Student: A loop tryptophan lies at the heart of this site on the target, an MmcQ/YjbR family DNA-binding protein from Alphaproteobacteria.

The target sequence is: MTWDEVVALALALPGATRGTSYGRDAVLVRGKMFVVTGKEPDHIVLRAGLDEVEMLIATDPGCFYQTPHYVGWPAVLARLAAADPERIAVLLERAWAGHASAAQRKARGL

The starting minibinder, of 86 residues, is: SGSGGTTPRDRRLIRRLKRIFERMKRLIRRLSRKEKSGASQAVKNRIRRRLRRLKRRAKRIWNKVKGAPEAQKSIQDRMEIMDNFD

Backbone model:
């Protein structure tokens, strides 16, 4: 996958807009990022609950990881070169739903 | 001086931010455990209020260093994650 492909998937979600988060390219809903570029080319940061982070890293350590700065935070990093687009789309929707309004979730069927 | 670089004031502010981040991580882990154990809403909300206070304090400190790009780079990714947390 590439960042442009991640952006395309993210922008399909209701109210999603492209912007910046702390100086990095991001997709936001209601002014909050739900996906942002990592420091490495074609790596991303996704919002995810602590148990989901643990599960993702345990089941697919080639794709998902945390650096020491992220340990204990509800966020996971992903290597897009090893990413499954269908799995990324599911994770993008979950991250988006965490910041979306009730109306936006309803528009998505949630 | 008018030279670049991170000042002693900026270093103190960065250390304070790092301490706040460590406190927030402990509270996030505690909240997760309380959710799994089926703790009452009152117990969980006390933790959430503490997290909101720490988040506000961290953002105030961040605003004091946002004019110092080198200091900001050292902690920017953690500020982004923290600010994104509910």

How does the binder meet that tryptophan?

Tutor: Binder helices 1 and 3 gather around it, at target position W73, and helix 3 also lies against target Y22. All structures here are modelled, and effects on binding are predicted from them rather than measured. Each candidate mutates the baseline, meaning the best binder so far.

Student: I only want mutations that improve binding. Does R78->N qualify?

Tutor: It doesn't; predicted binding is about flat. In helix 3, the arginine rests against target H69. Asparagine trades that for a hydrogen bond to target W73, while binder N84 loses its hydrogen bond to target H99.

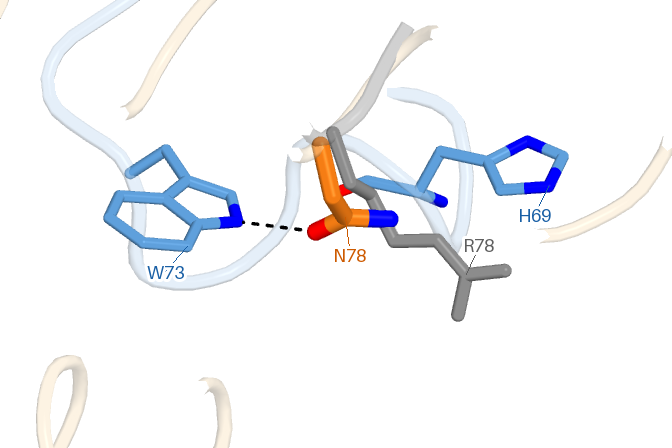
R78->N beside target H69 and W73, with the old side chain gray, the new one orange and target residues blue. Dashes in these pictures mark polar contacts in a single prediction; only those that persist from model to model count as bonds in the text.

Student: How does predicted affinity change with K55->E?

Tutor: It falls. This helix 2 lysine sits near the like-charged target K32, so reversing the charge looks attractive. But glutamate finds no steady partner, and binder D83 loses its hydrogen bond to target Y22, which may explain the decline.

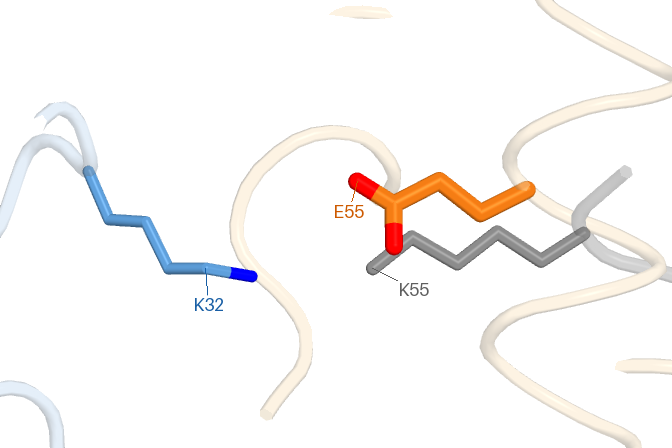
K55->E with target K32.

Student: Is I28->L bad news for binding?

Tutor: Neither good nor bad, by the prediction. Isoleucine in helix 1 touches target L50, W73 and P74; leucine keeps only W73. New contacts elsewhere, including binder F85 against that tryptophan, may compensate.

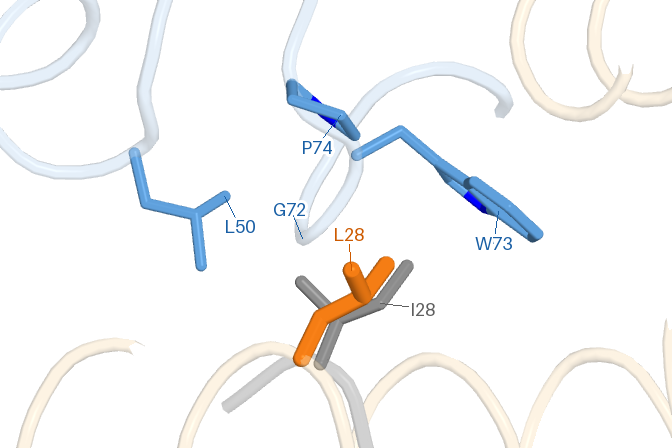
I28->L among target L50, G72, W73 and P74.

Student: Is binding worse or better with K25->Q?

Tutor: Far worse, as modelled. The helix 1 lysine lies along target G72 and W73. Glutamine keeps W73 and hydrogen-bonds to the backbone of target V71, but leaves G72. Lysine's long chain may simply fit this loop better.

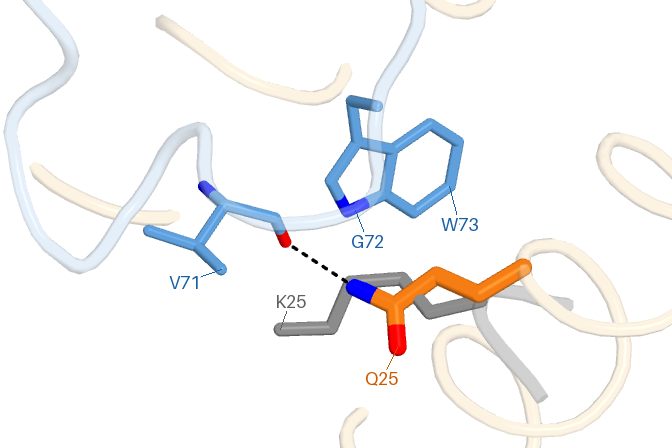
K25->Q beside target V71, G72 and W73.

Student: Does Q76->L represent an improvement?

Tutor: No; predicted binding is about the same. Both side chains reach from helix 3 to target Y22, but leucine cannot make glutamine's hydrogen bond to its backbone. That bond appears dispensable.

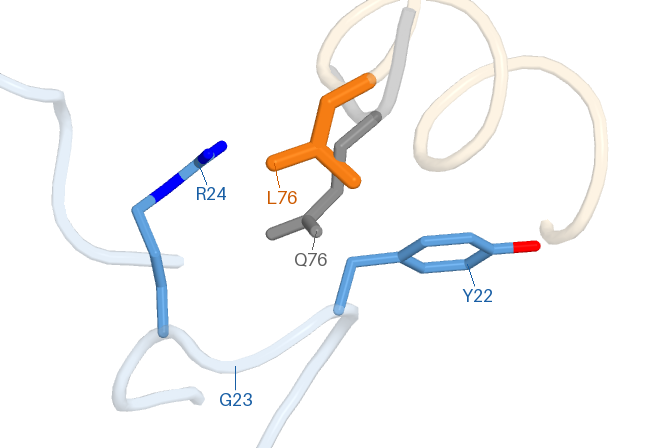
Q76->L with target Y22, G23 and R24.

Student: Does D83->E qualify as a gain?

Tutor: It doesn't; computed binding stays level. The helix 3 aspartate hydrogen-bonds to target Y22 and, through its backbone, to target K32. The longer glutamate retains only packing against Y22. Binder K55 also moves clear of target K32, perhaps offsetting the losses.

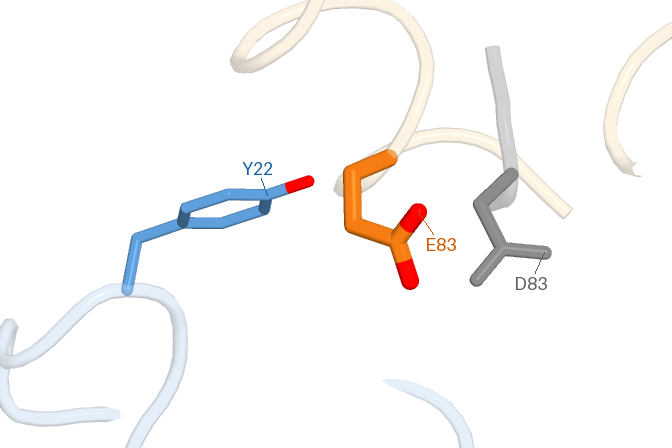
D83->E beside target Y22.

Student: Describe the change in affinity from R78->H.

Tutor: Predicted affinity holds steady. Histidine preserves the contact with target H69 and adds a hydrogen bond to target W73. As with asparagine, binder N84 loses its bond to target H99, and there is no net benefit.

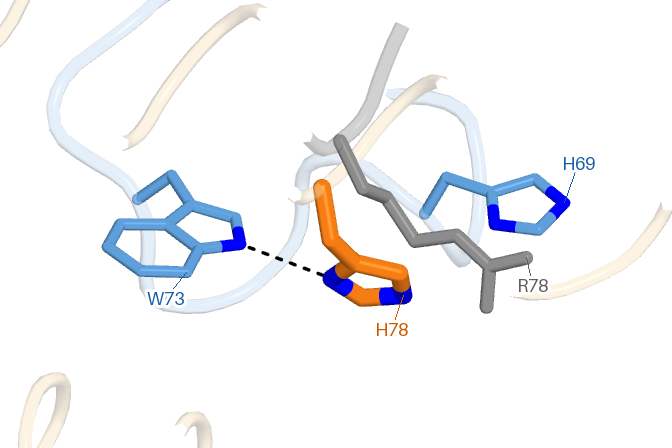
R78->H with target H69 and W73.

Student: Is D77->V bad news?

Tutor: No, it is predicted to be roughly neutral. This helix 3 aspartate forms a salt bridge with target K39 and touches target Y70. Valine gives up the bridge but rests on both H69 and Y70 of the target, so nonpolar packing may substitute for charge pairing.

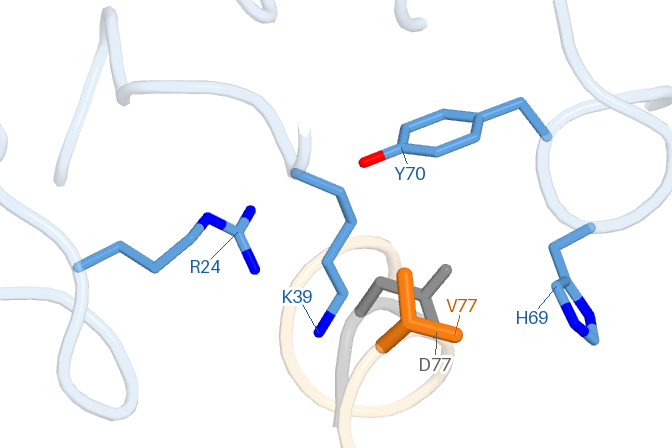
D77->V among target R24, K39, H69 and Y70.

Student: Is binding better or worse with F85->Q?

Tutor: Worse, in the prediction. Phenylalanine in the binder's tail leans on target P74, whereas glutamine only grazes target K32, R47 and P74. An aromatic face probably suits the proline ring better than a flexible amide does.

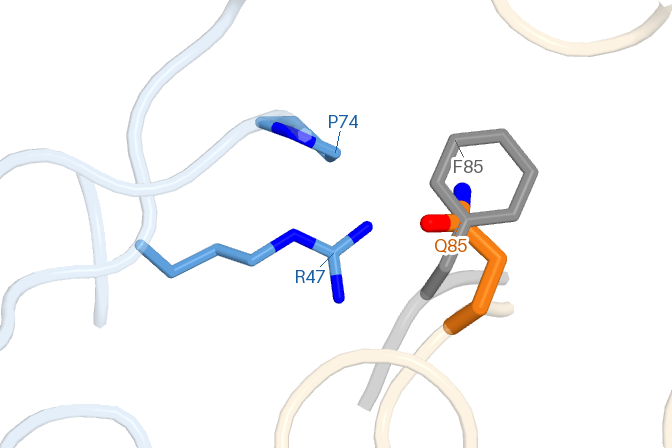
F85->Q near target R47 and P74.

Student: Is the K25->E candidate an improvement?

Tutor: No, a predicted regression. Like glutamine, glutamate keeps target W73 but loses target G72, and binder E80 and D83 shed hydrogen bonds. Since neutral glutamine suffers even more, the negative charge is unlikely to be the whole explanation.

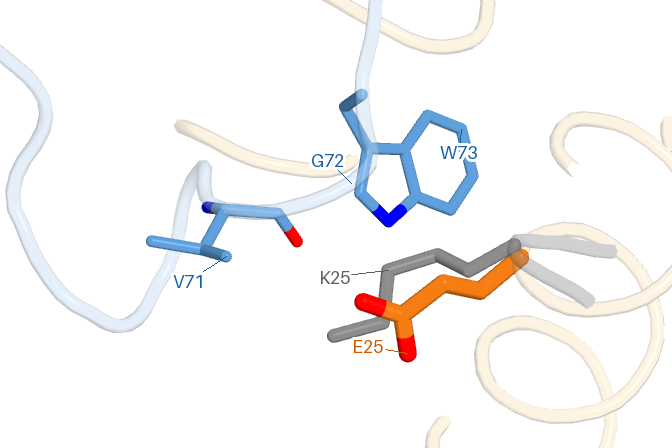
K25->E beside target V71, G72 and W73.

Student: Does R78->P make the cut?

Tutor: It does; predicted binding goes up sharply, and this becomes the baseline. Where arginine touches only target H69, proline nestles against both H69 and W73, and binder D77 gains a hydrogen bond to H69. Proline often disrupts helices, but here its compact ring seems to suit these aromatic neighbors.

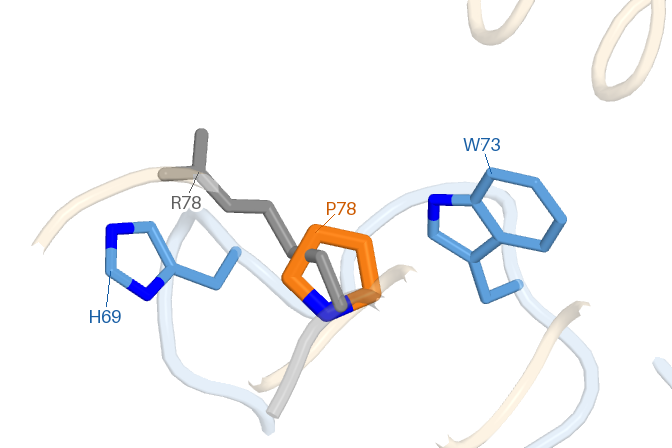
R78->P with target H69 and W73.

Student: What happens to affinity with K25->L?

Tutor: Predicted affinity falls steeply. The binder shifts, and leucine meets target Y22 in place of lysine's partners, G72 and W73. Binder D77 and D83 lose their hydrogen bonds to target H69 and Y22, respectively. Being nonpolar is apparently not enough to replace lysine.

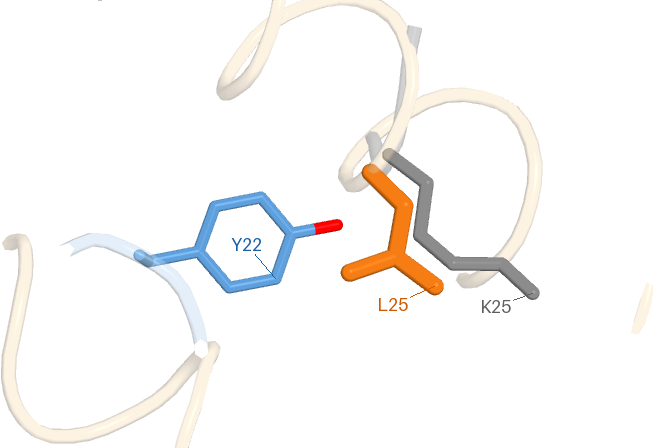
K25->L with target Y22, the old binder overlaid on the new pose.

Student: Is I28->M bad news for the binder?

Tutor: Yes, very bad news for predicted binding. Isoleucine contacts target L50 and W73 in the baseline, but with methionine the binder cannot be placed reliably, so there are no trustworthy contacts to explain the drop.

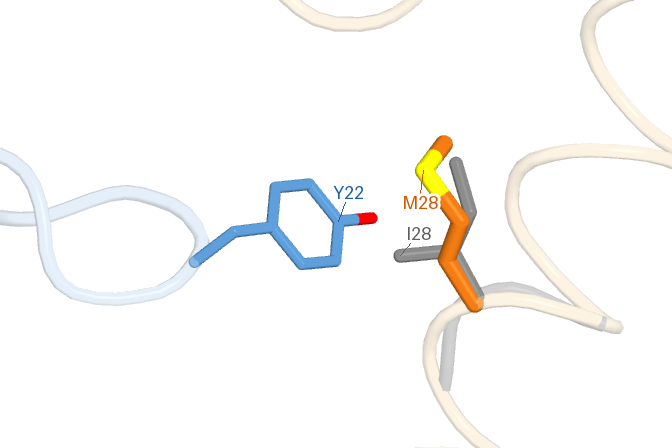
I28->M with target Y22, the old binder overlaid on the new pose.

Student: Is binding worse or better with M82->A?

Tutor: Better, as computed, so it joins P78 in the baseline. Alanine in helix 3 still touches target W73, as methionine does. Binder I28 now reaches target P74, and binder N84 regains its hydrogen bond to target H99. The smaller side chain may let its neighbors settle closer.

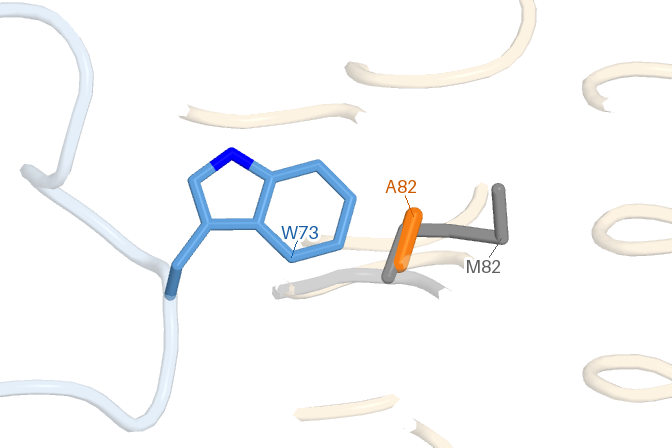
M82->A beside target W73.

Student: Does P78->L improve on that?

Tutor: No, predicted binding regresses. Leucine touches target H69 and W73 just as proline does, but binder D77, I81 and N84 lose packing against target Y70, P74 and K32, respectively. This suggests that proline's advantage involves how it positions helix 3.

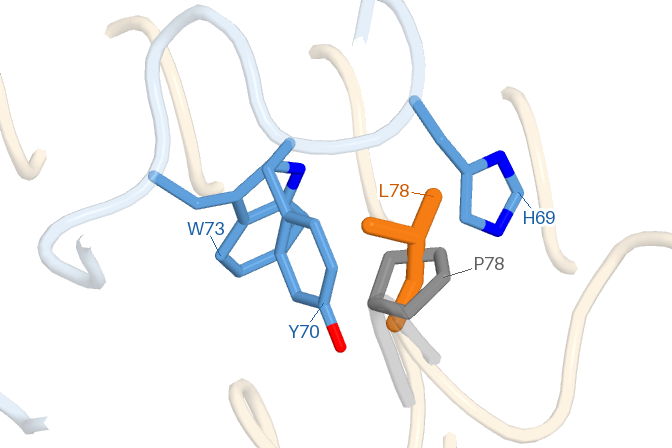
P78->L among target H69, Y70 and W73.

Student: Does I81->Y earn a place?

Tutor: It doesn't; modelled binding goes far down. Isoleucine in helix 3 fits against target Y70, W73, P74 and A75. Tyrosine extends to target M33 and V45 but loses P74, while binder D77 comes off Y70. The larger ring may crowd the site, despite its longer reach.

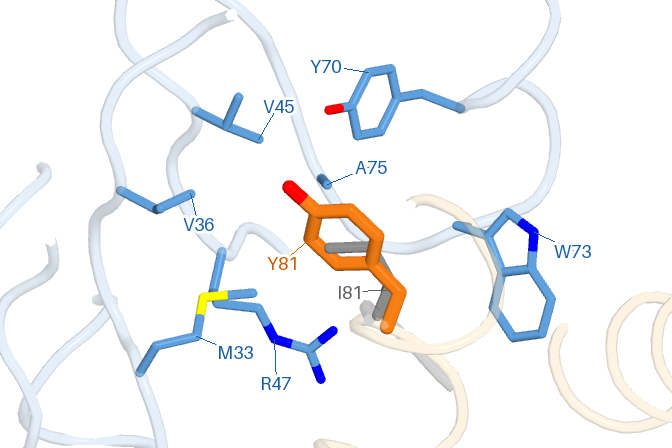
I81->Y among target M33, V36, V45, R47, Y70, W73 and A75.

Student: How does affinity respond to N84->Q?

Tutor: Predicted affinity falls heavily. At the end of helix 3, asparagine lies against target K32 and M33, hydrogen-bonding to the M33 backbone and to target H99. Glutamine's extra carbon might spoil that geometry, but this candidate's placement is too uncertain to tell.

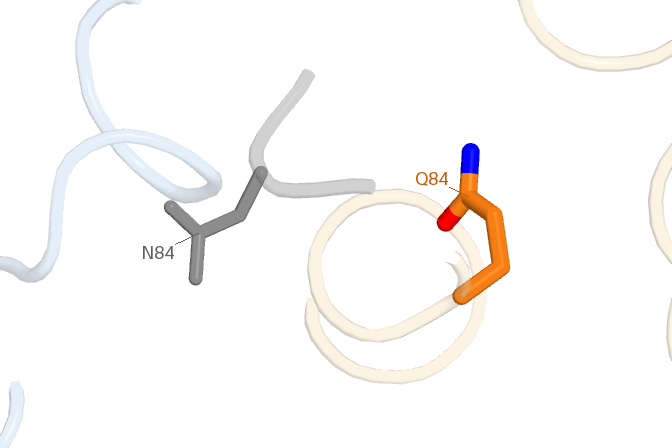
N84->Q, with the old binder overlaid on the new pose.

Student: Which candidate ranks best overall?

Tutor: The one carrying R78->P + M82->A, which is predicted to bind far better than the start and has a confidently modelled interface.

Its sequence is: SGSGGTTPRDRRLIRRLKRIFERMKRLIRRLSRKEKSGASQAVKNRIRRRLRRLKRRAKRIWNKVKGAPEAQKSIQDPMEIADNFD

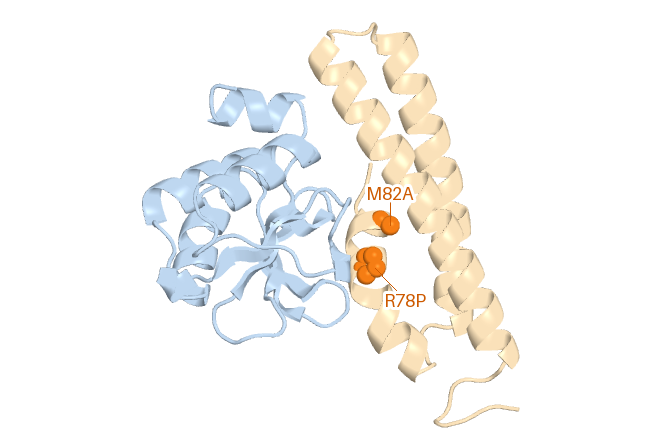
The whole final complex, with the target pale blue, the binder pale orange and the side chains from R78->P + M82->A as orange spheres.

Student: What does this target want from a binder?

Tutor: The predictions favor a close fit around target W73, with proline at binder position 78, a small alanine at 82 and isoleucine at 81. In helix 1 they favor lysine at 25, along target G72 and W73, and a branched nonpolar residue at 28. Toward the binder's end, they prefer asparagine's short amide at 84 and, at least in the starting design, phenylalanine at 85.

Binder positions 76, 77 and 83 tolerate the mutations tried, without gaining from them. The predictions argue against replacing binder K25, and against methionine at 28, glutamate at 55, tyrosine at 81 or glutamine at 84. Overall, they seem to reward side chains of the fitting shape and length more than an added hydrogen bond or a wider reach.